The starting design was a 73-residue minibinder modelled against ribosomal RNA small subunit methyltransferase G from Bacteroidota. All structures and binding effects described here are calculated, and only experiments could confirm them.

Target sequence: MELIKKYFPNLDSYTEDKLSQLGDLYTEWNAKINVISRKDMDHFYERHVLHSLSIASFIQFEKGTQILDVGCGGGFPSIPLAIMYPDCQFHSIDSIGKKIKVVKGVAEALGLKNLTAEQVRVENHPKQYDFIISRAVTAFPAFVSLCQNKILQKNNNAISNGIIYLKGGDFDEELKNFKKRASVTPLGTYFEEEFFETKKIIHLSM

Starting binder sequence: NPGLSERERKRARREELRPIFRALIAQFEFVVSQPEVRSGDKSTALGRALDAAHDSLLVQIQEVADEIEALAQ

Below, residues numbered above 73 belong to the target and the rest to the binder. The binder's first helix laid Phe21, Ile25, Phe28 and Val32 along the target surface running from Ala139 to Leu146, while Arg18 and Arg22 formed salt bridges with Glu173. Its second helix made backbone hydrogen bonds to Asn124. On the third, Asp51 and Asp55 paired with Arg121, His54 met Glu123, and Gln62 hydrogen-bonded to the backbone of Val137 and Ala139. Each variant was built on, and compared with, the best design so far, called the parent sequence.

The swap D51R reversed the charge of a third-helix aspartate that paired with the target's Arg121. It was predicted to destabilize the complex and was dropped. The variant could not be placed reliably on the target. Trading a salt bridge for neighbouring positive charges may have been costly in this sequence, though no contacts were available to show it.

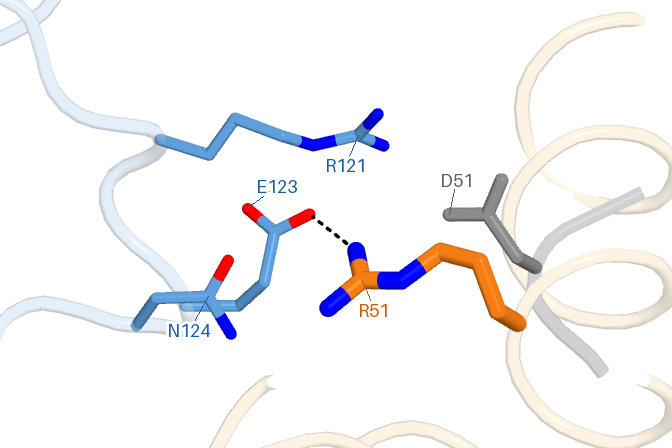
D51R beside the target's Arg121, Glu123 and Asn124, with the old side chain in gray, the new one in orange and target residues in blue. The close-ups each come from a single predicted structure, whose polar contacts are dashed; only those that persist from model to model count as bonds in the text.

Farther along that helix, E69Q neutralized a glutamate that only grazed the target loop of Gly168, Gly169 and Asp170. This swap was predicted to stabilize the complex and entered the parent sequence. Gln69 hydrogen-bonded to the Gly168 backbone and rested against Asp170. An amide can donate a hydrogen bond where a carboxylate cannot, and it probably also relieved repulsion from the aspartate.

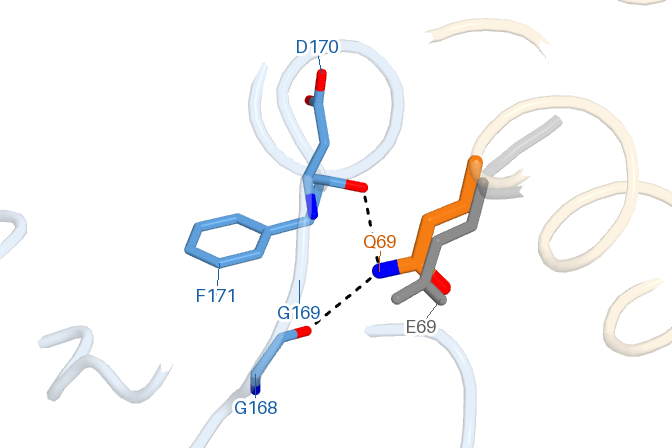
E69Q with the target's Gly168, Gly169, Asp170 and Phe171.

R18N and A65S were made together, replacing an arginine paired with Glu173 and an alanine at the fringe of Ala139 and Glu174. The pair was predicted to stabilize the complex, and both swaps were kept. Asn18 still touched Glu173, without the salt bridge, and Arg22 now lay against that glutamate. Ser65, Phe21 and Ile68 all gained contact with the target's Phe171. Burial of this ring may have outweighed the loss of the Ile61 contact with Ala142 and of hydrogen bonds from Glu29 to Ser145 and Gln62 to Ala139. Neither swap could be credited alone.

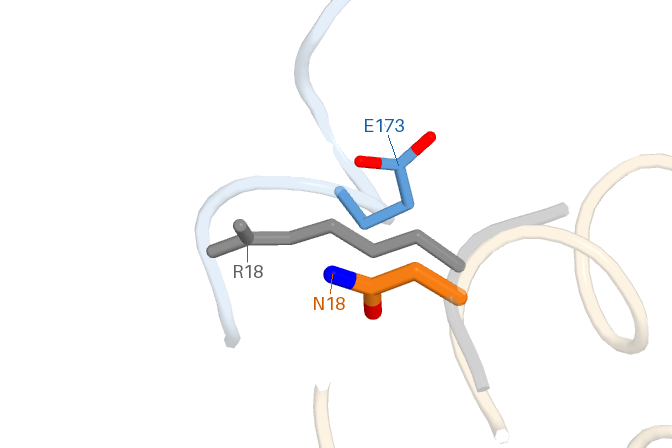
R18N next to the target's Glu173.

Another variant combined N18R, S33P, V37I and D51R. In the parent sequence, Asn18 touched Glu173, the loop residue Ser33 had no lasting partner, the Val37 backbone bonded to Asn124, and Asp51 paired with Arg121. The predicted result was a strongly destabilized complex, and the set was discarded. Arg18 regained its salt bridge, Ile37 added contact with Glu123, and Arg51 paired with Glu123 while lying close to the like-charged Arg121. However, Ser65 left Phe171, Phe21 left Glu174, and His54 lost a hydrogen bond to Arg121. The new salt bridges apparently did not compensate for the other changes.

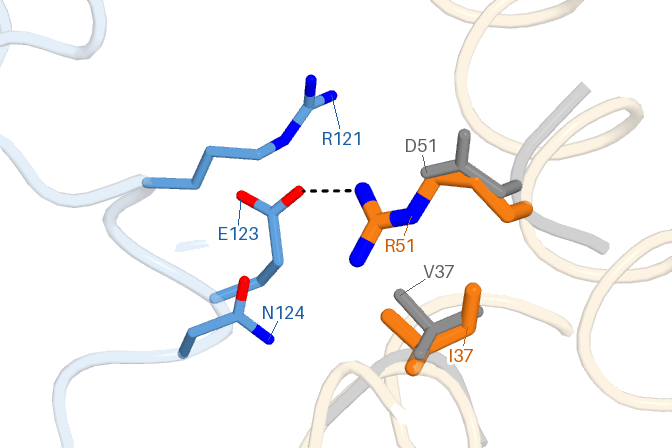
D51R and V37I with the target's Arg121, Glu123 and Asn124.

F28A, L58W, I68V and Q69L changed residues on the first and third helices. Phe28 had covered Ala142 and Leu146, Leu58 had brushed Thr138 and Ala142, Ile68 had met Phe171, and Gln69 by then lay against Gly169. These swaps were predicted to destabilize the complex severely and were not retained. No dependable binding arrangement emerged. Shrinking Phe28 and Ile68 could have left nonpolar surface uncovered, and tryptophan may have crowded position 58, but the effects could not be separated.

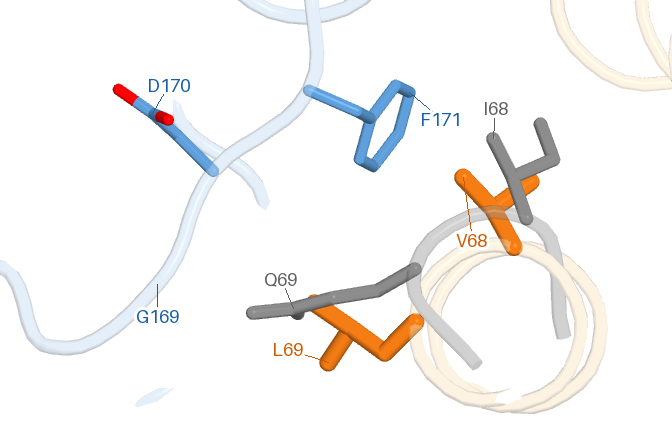
Q69L and I68V, overlaid on the parent pose, near the target's Gly169, Asp170 and Phe171.

K10R, at a first-helix lysine with no persistent target contact, was paired with D51R at the aspartate facing Arg121. The predicted stability of the complex was essentially unchanged, so the parent sequence stood. Arg10 stayed clear of the target. Arg51 lay along Arg121, formed a salt bridge with Glu123 and hydrogen-bonded to Asn124, while His54 no longer rested against Glu123. The new partners may have offset the charge repulsion, suggesting that the cost of D51R depended on the surrounding sequence.

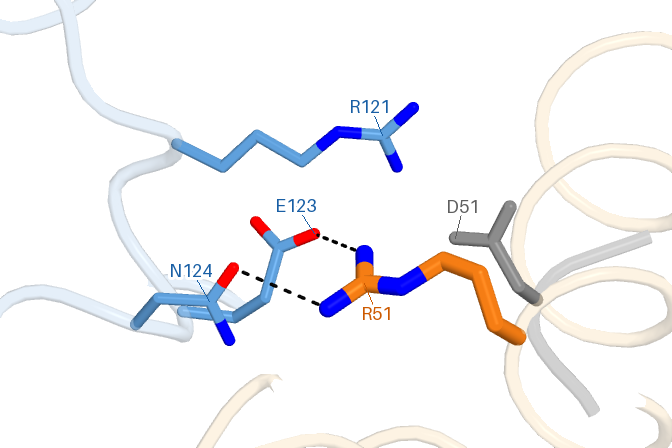
D51R among the target's Arg121, Glu123 and Asn124.

D51R was then combined with H54L, replacing both the aspartate paired with Arg121 and a histidine that hydrogen-bonded to Arg121 and Glu123. Together they were predicted to stabilize the complex, and both were carried forward. Arg51 lay against Arg121 despite their shared charge, Leu54 rested on Glu123, and Val32 gained contact with Leu146. Long charged side chains have nonpolar stems, which leucine may cover well. Since D51R had not helped before, H54L was a plausible contributor, although it was never tested alone.

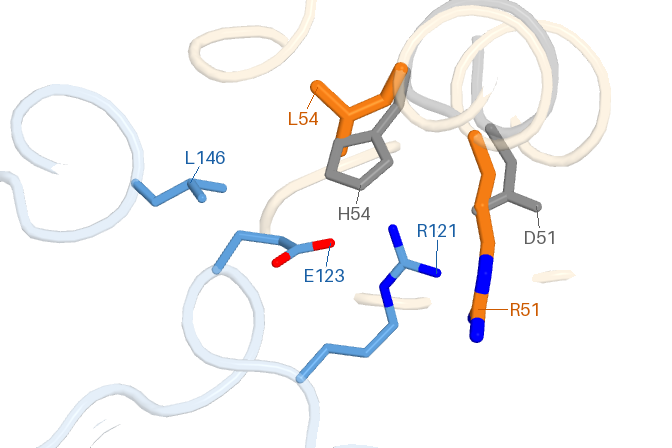
H54L and D51R with the target's Arg121, Glu123 and Leu146.

V37F and S65N enlarged the valine whose backbone bonded to Asn124 and the serine touching Phe171. A large destabilization of the complex was predicted, and neither swap was kept. Phe37 reached Glu123, but positions 37 and 38 lost their backbone bonds to Asn124, and Val32 left Leu146. Asn65 and Phe21 were both out of contact with Phe171. Although Gln69 gained a hydrogen bond to Glu174 and Ala72 met Asp170, the bulkier residues seemed to have disturbed the fit at both ends of the site.

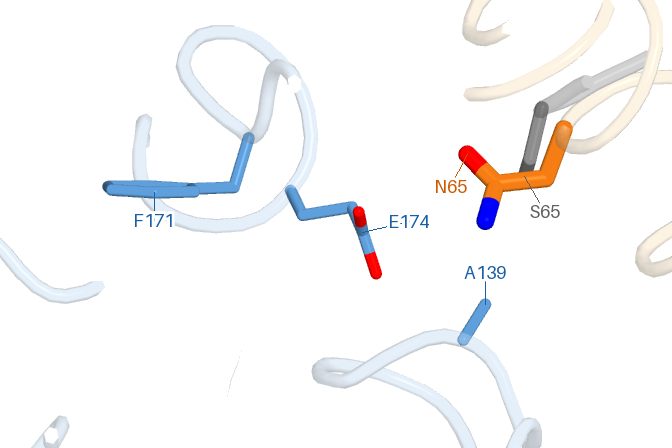
S65N with the target's Ala139, Phe171 and Glu174.

I25W, S39E, R51F and L58M altered all three helices. Ile25 had sat against Pro141 and Ala142, and Arg51 against Arg121, whereas Ser39 only skimmed Asn124, and Leu58 skimmed Thr138 and Ala142. The variant was predicted to destabilize the complex greatly and was set aside. Its position on the target was uncertain. One possibility was that tryptophan was too large for the close fit over Pro141 and Ala142.

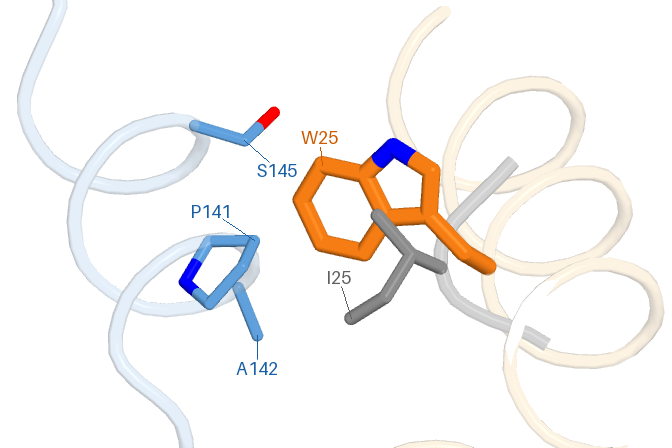
I25W beside the target's Pro141, Ala142 and Ser145.

The single swap A72L lengthened a residue near the binder's C terminus that had no regular target contact. It left the predicted stability about where it was and was not adopted. Leu72 did reach Phe171, a chemically suitable partner, but this contact at the edge of the interface appeared to add little on its own.

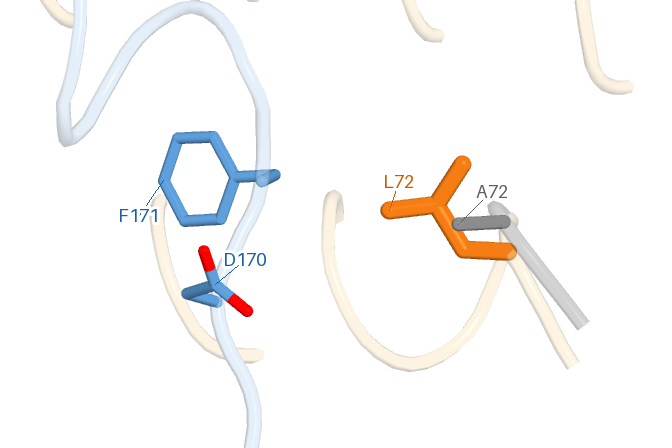
A72L near the target's Asp170 and Phe171.

V37L, R38A, R51E and L58T followed. Val37 and Arg38 had made backbone bonds to Asn124, and Arg38 had also bonded to the Gln148 backbone while sitting near the positive Lys150. Arg51 had lain against Arg121, and Leu58 loosely beside Thr138 and Ala142. The swaps were predicted neither to stabilize nor to destabilize the complex appreciably, and the parent sequence was retained. Leu37 touched Glu123, the Asn124 bonds disappeared, and Ala38 and Thr58 made only glancing contacts. Glu51 formed a salt bridge with Arg121 but approached the negative Glu123. With opposite target charges side by side, either charge at position 51 probably met both attraction and repulsion.

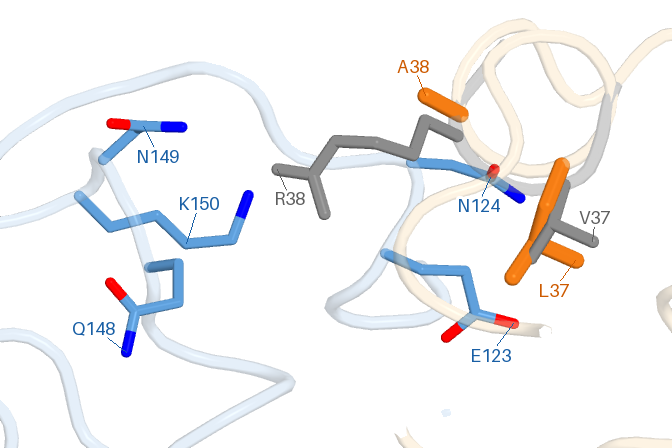
R38A and V37L with the target's Glu123, Asn124, Gln148 and Lys150.

F28E, E29A, D55L and I68L replaced the phenylalanine over Ala142 and Leu146, a glutamate loosely adjoining Pro141 and Ser145, the aspartate paired with Arg121, and the isoleucine on Phe171. In the prediction they sharply destabilized the complex, so none was kept. The model gave no trustworthy placement. Putting a charge against a nonpolar patch and removing the Asp55 salt bridge were both plausible causes.

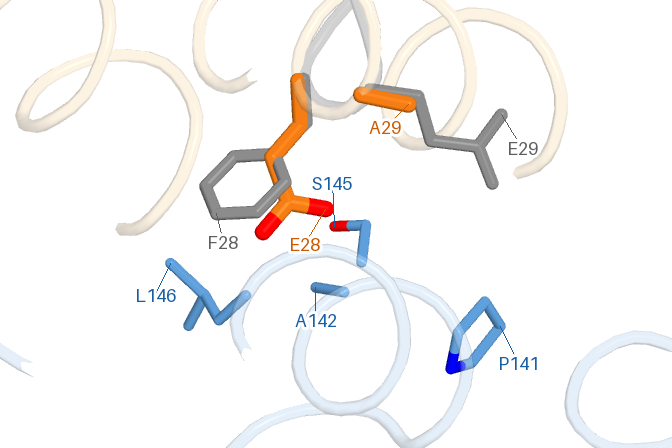
F28E and E29A, superposed on the parent pose, with the target's Pro141, Ala142, Ser145 and Leu146.

R22Q, I25R, R51K and S65N changed the arginine paired with Glu173 near Lys176, the isoleucine on Pro141 and Ala142, the arginine against Arg121, and the serine on Phe171. This set was predicted to destabilize the complex markedly and was rejected. Without a reliable bound structure, the cause remained open. Arg25 would have brought charge to a nonpolar surface, Gln22 could not form a salt bridge, and Asn65 had already accompanied a large predicted loss.

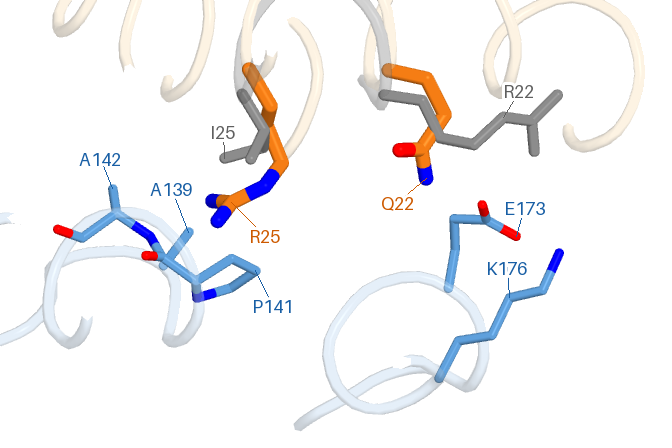
I25R and R22Q, overlaid on the parent pose, near the target's Pro141, Ala142, Glu173 and Lys176.

S33P, E36A, R38Q and A72L were introduced together. Of the old residues, only Arg38 engaged the target consistently, bonding to Asn124 and Gln148 close to Lys150. The combination was predicted to stabilize the complex and became the parent sequence. Gln38 kept the backbone bond to Asn124 and shed both the Gln148 bond and the like-charge approach to Lys150. Leu72 and Gln69 met Phe171, while Val32 left Ser145. Pro33 and Ala36 stayed off the target, though they might have steadied the loop and second helix. Because A72L alone had been neutral, the gain probably required at least one of the other swaps.

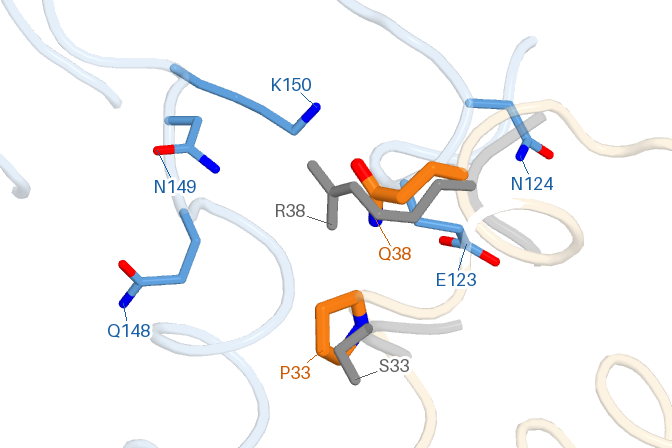
R38Q and S33P with the target's Glu123, Asn124, Gln148 and Lys150.

G40L and Q62M replaced a loop glycine at the margin of Asn124 and the glutamine bonded to the Val137 backbone. The complex was predicted to be heavily destabilized, and the pair was dropped. No well-defined pose was obtained. Methionine cannot reproduce the amide's hydrogen bond, and leucine may have strained a turn suited to glycine, so either could have been responsible.

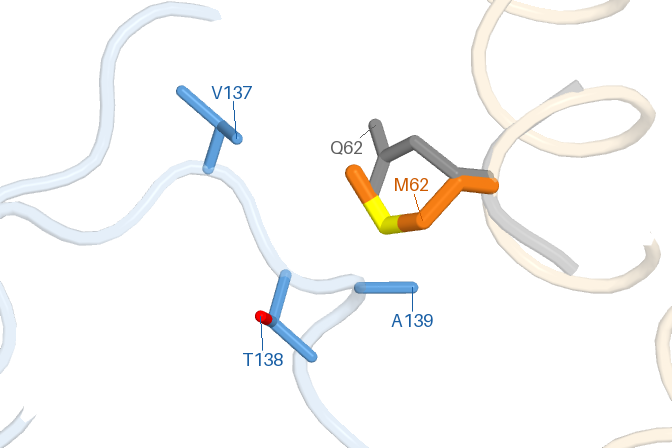
Q62M, superposed on the parent pose, beside the target's Val137, Thr138 and Ala139.

V37R and L72E placed charges where Val37 had met Glu123 and Asn124 and where Leu72 had met Phe171. They were predicted to destabilize the complex substantially and were not kept. The binder could not be located on the target with confidence. Arginine may have been too bulky at position 37, as phenylalanine possibly was, while Glu72 may have been repelled by the nearby Asp170.

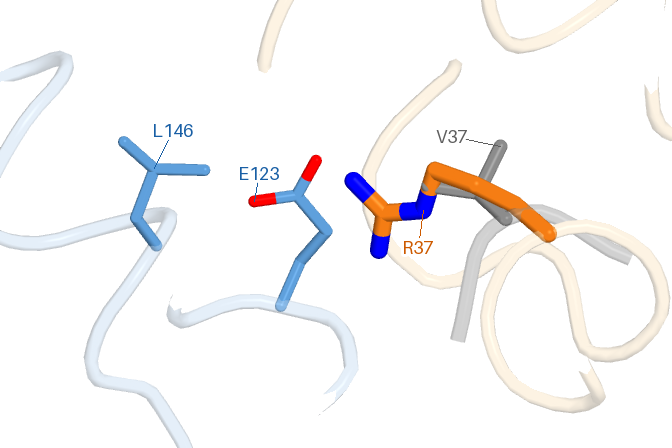
V37R, overlaid on the parent pose, with the target's Glu123 and Leu146.

The best design overall therefore carried R18N, S33P, E36A, R38Q, D51R, H54L, A65S, E69Q and A72L. It was predicted to form a far more stable complex than the starting design, with a confidently modelled interface.

Best binder sequence: NPGLSERERKRARREELNPIFRALIAQFEFVVPQPAVQSGDKSTALGRALRAALDSLLVQIQEVSDEIQALLQ

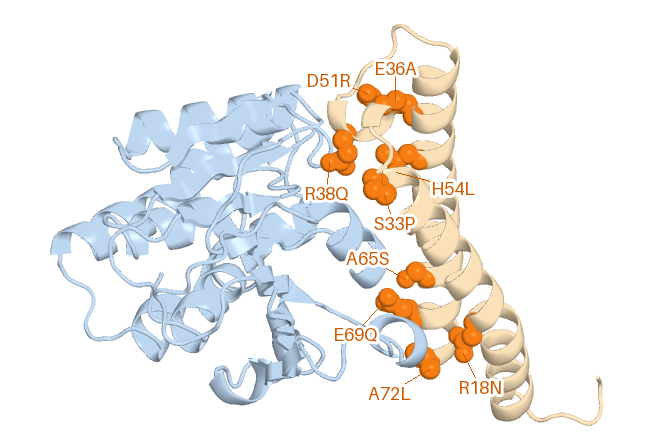
The whole final complex, with the target in pale blue, the binder in pale orange and side chains that differ from the start as orange spheres.

Taken together, the predictions favored a nonpolar first-helix face of Phe21, Ile25, Phe28 and Val32 over the target's Ala139, Pro141, Ala142 and Leu146, with Arg22 pairing with Glu173. They also favored surrounding Phe171 with Phe21, a small Ser65, Ile68 and Leu72, together with a neutral amide at position 69 near Asp170, the only gain traced to a single swap. Gln62 supplied a hydrogen bond to the Val137 backbone. At the mixed charges of Arg121 and Glu123, the preferred design kept Asp55 and used leucine at position 54, while position 51 tolerated either charge in some backgrounds. A compact Val37 and neutral Gln38 suited the region around Asn124.

The changes to avoid were inferred mostly from combined swaps and were therefore less certain. They included charge or a very different size at positions 25 and 28, much larger residues at 37 and 40, asparagine at 65, loss of the polar groups at 55 and 62, and acidic side chains near Asp170.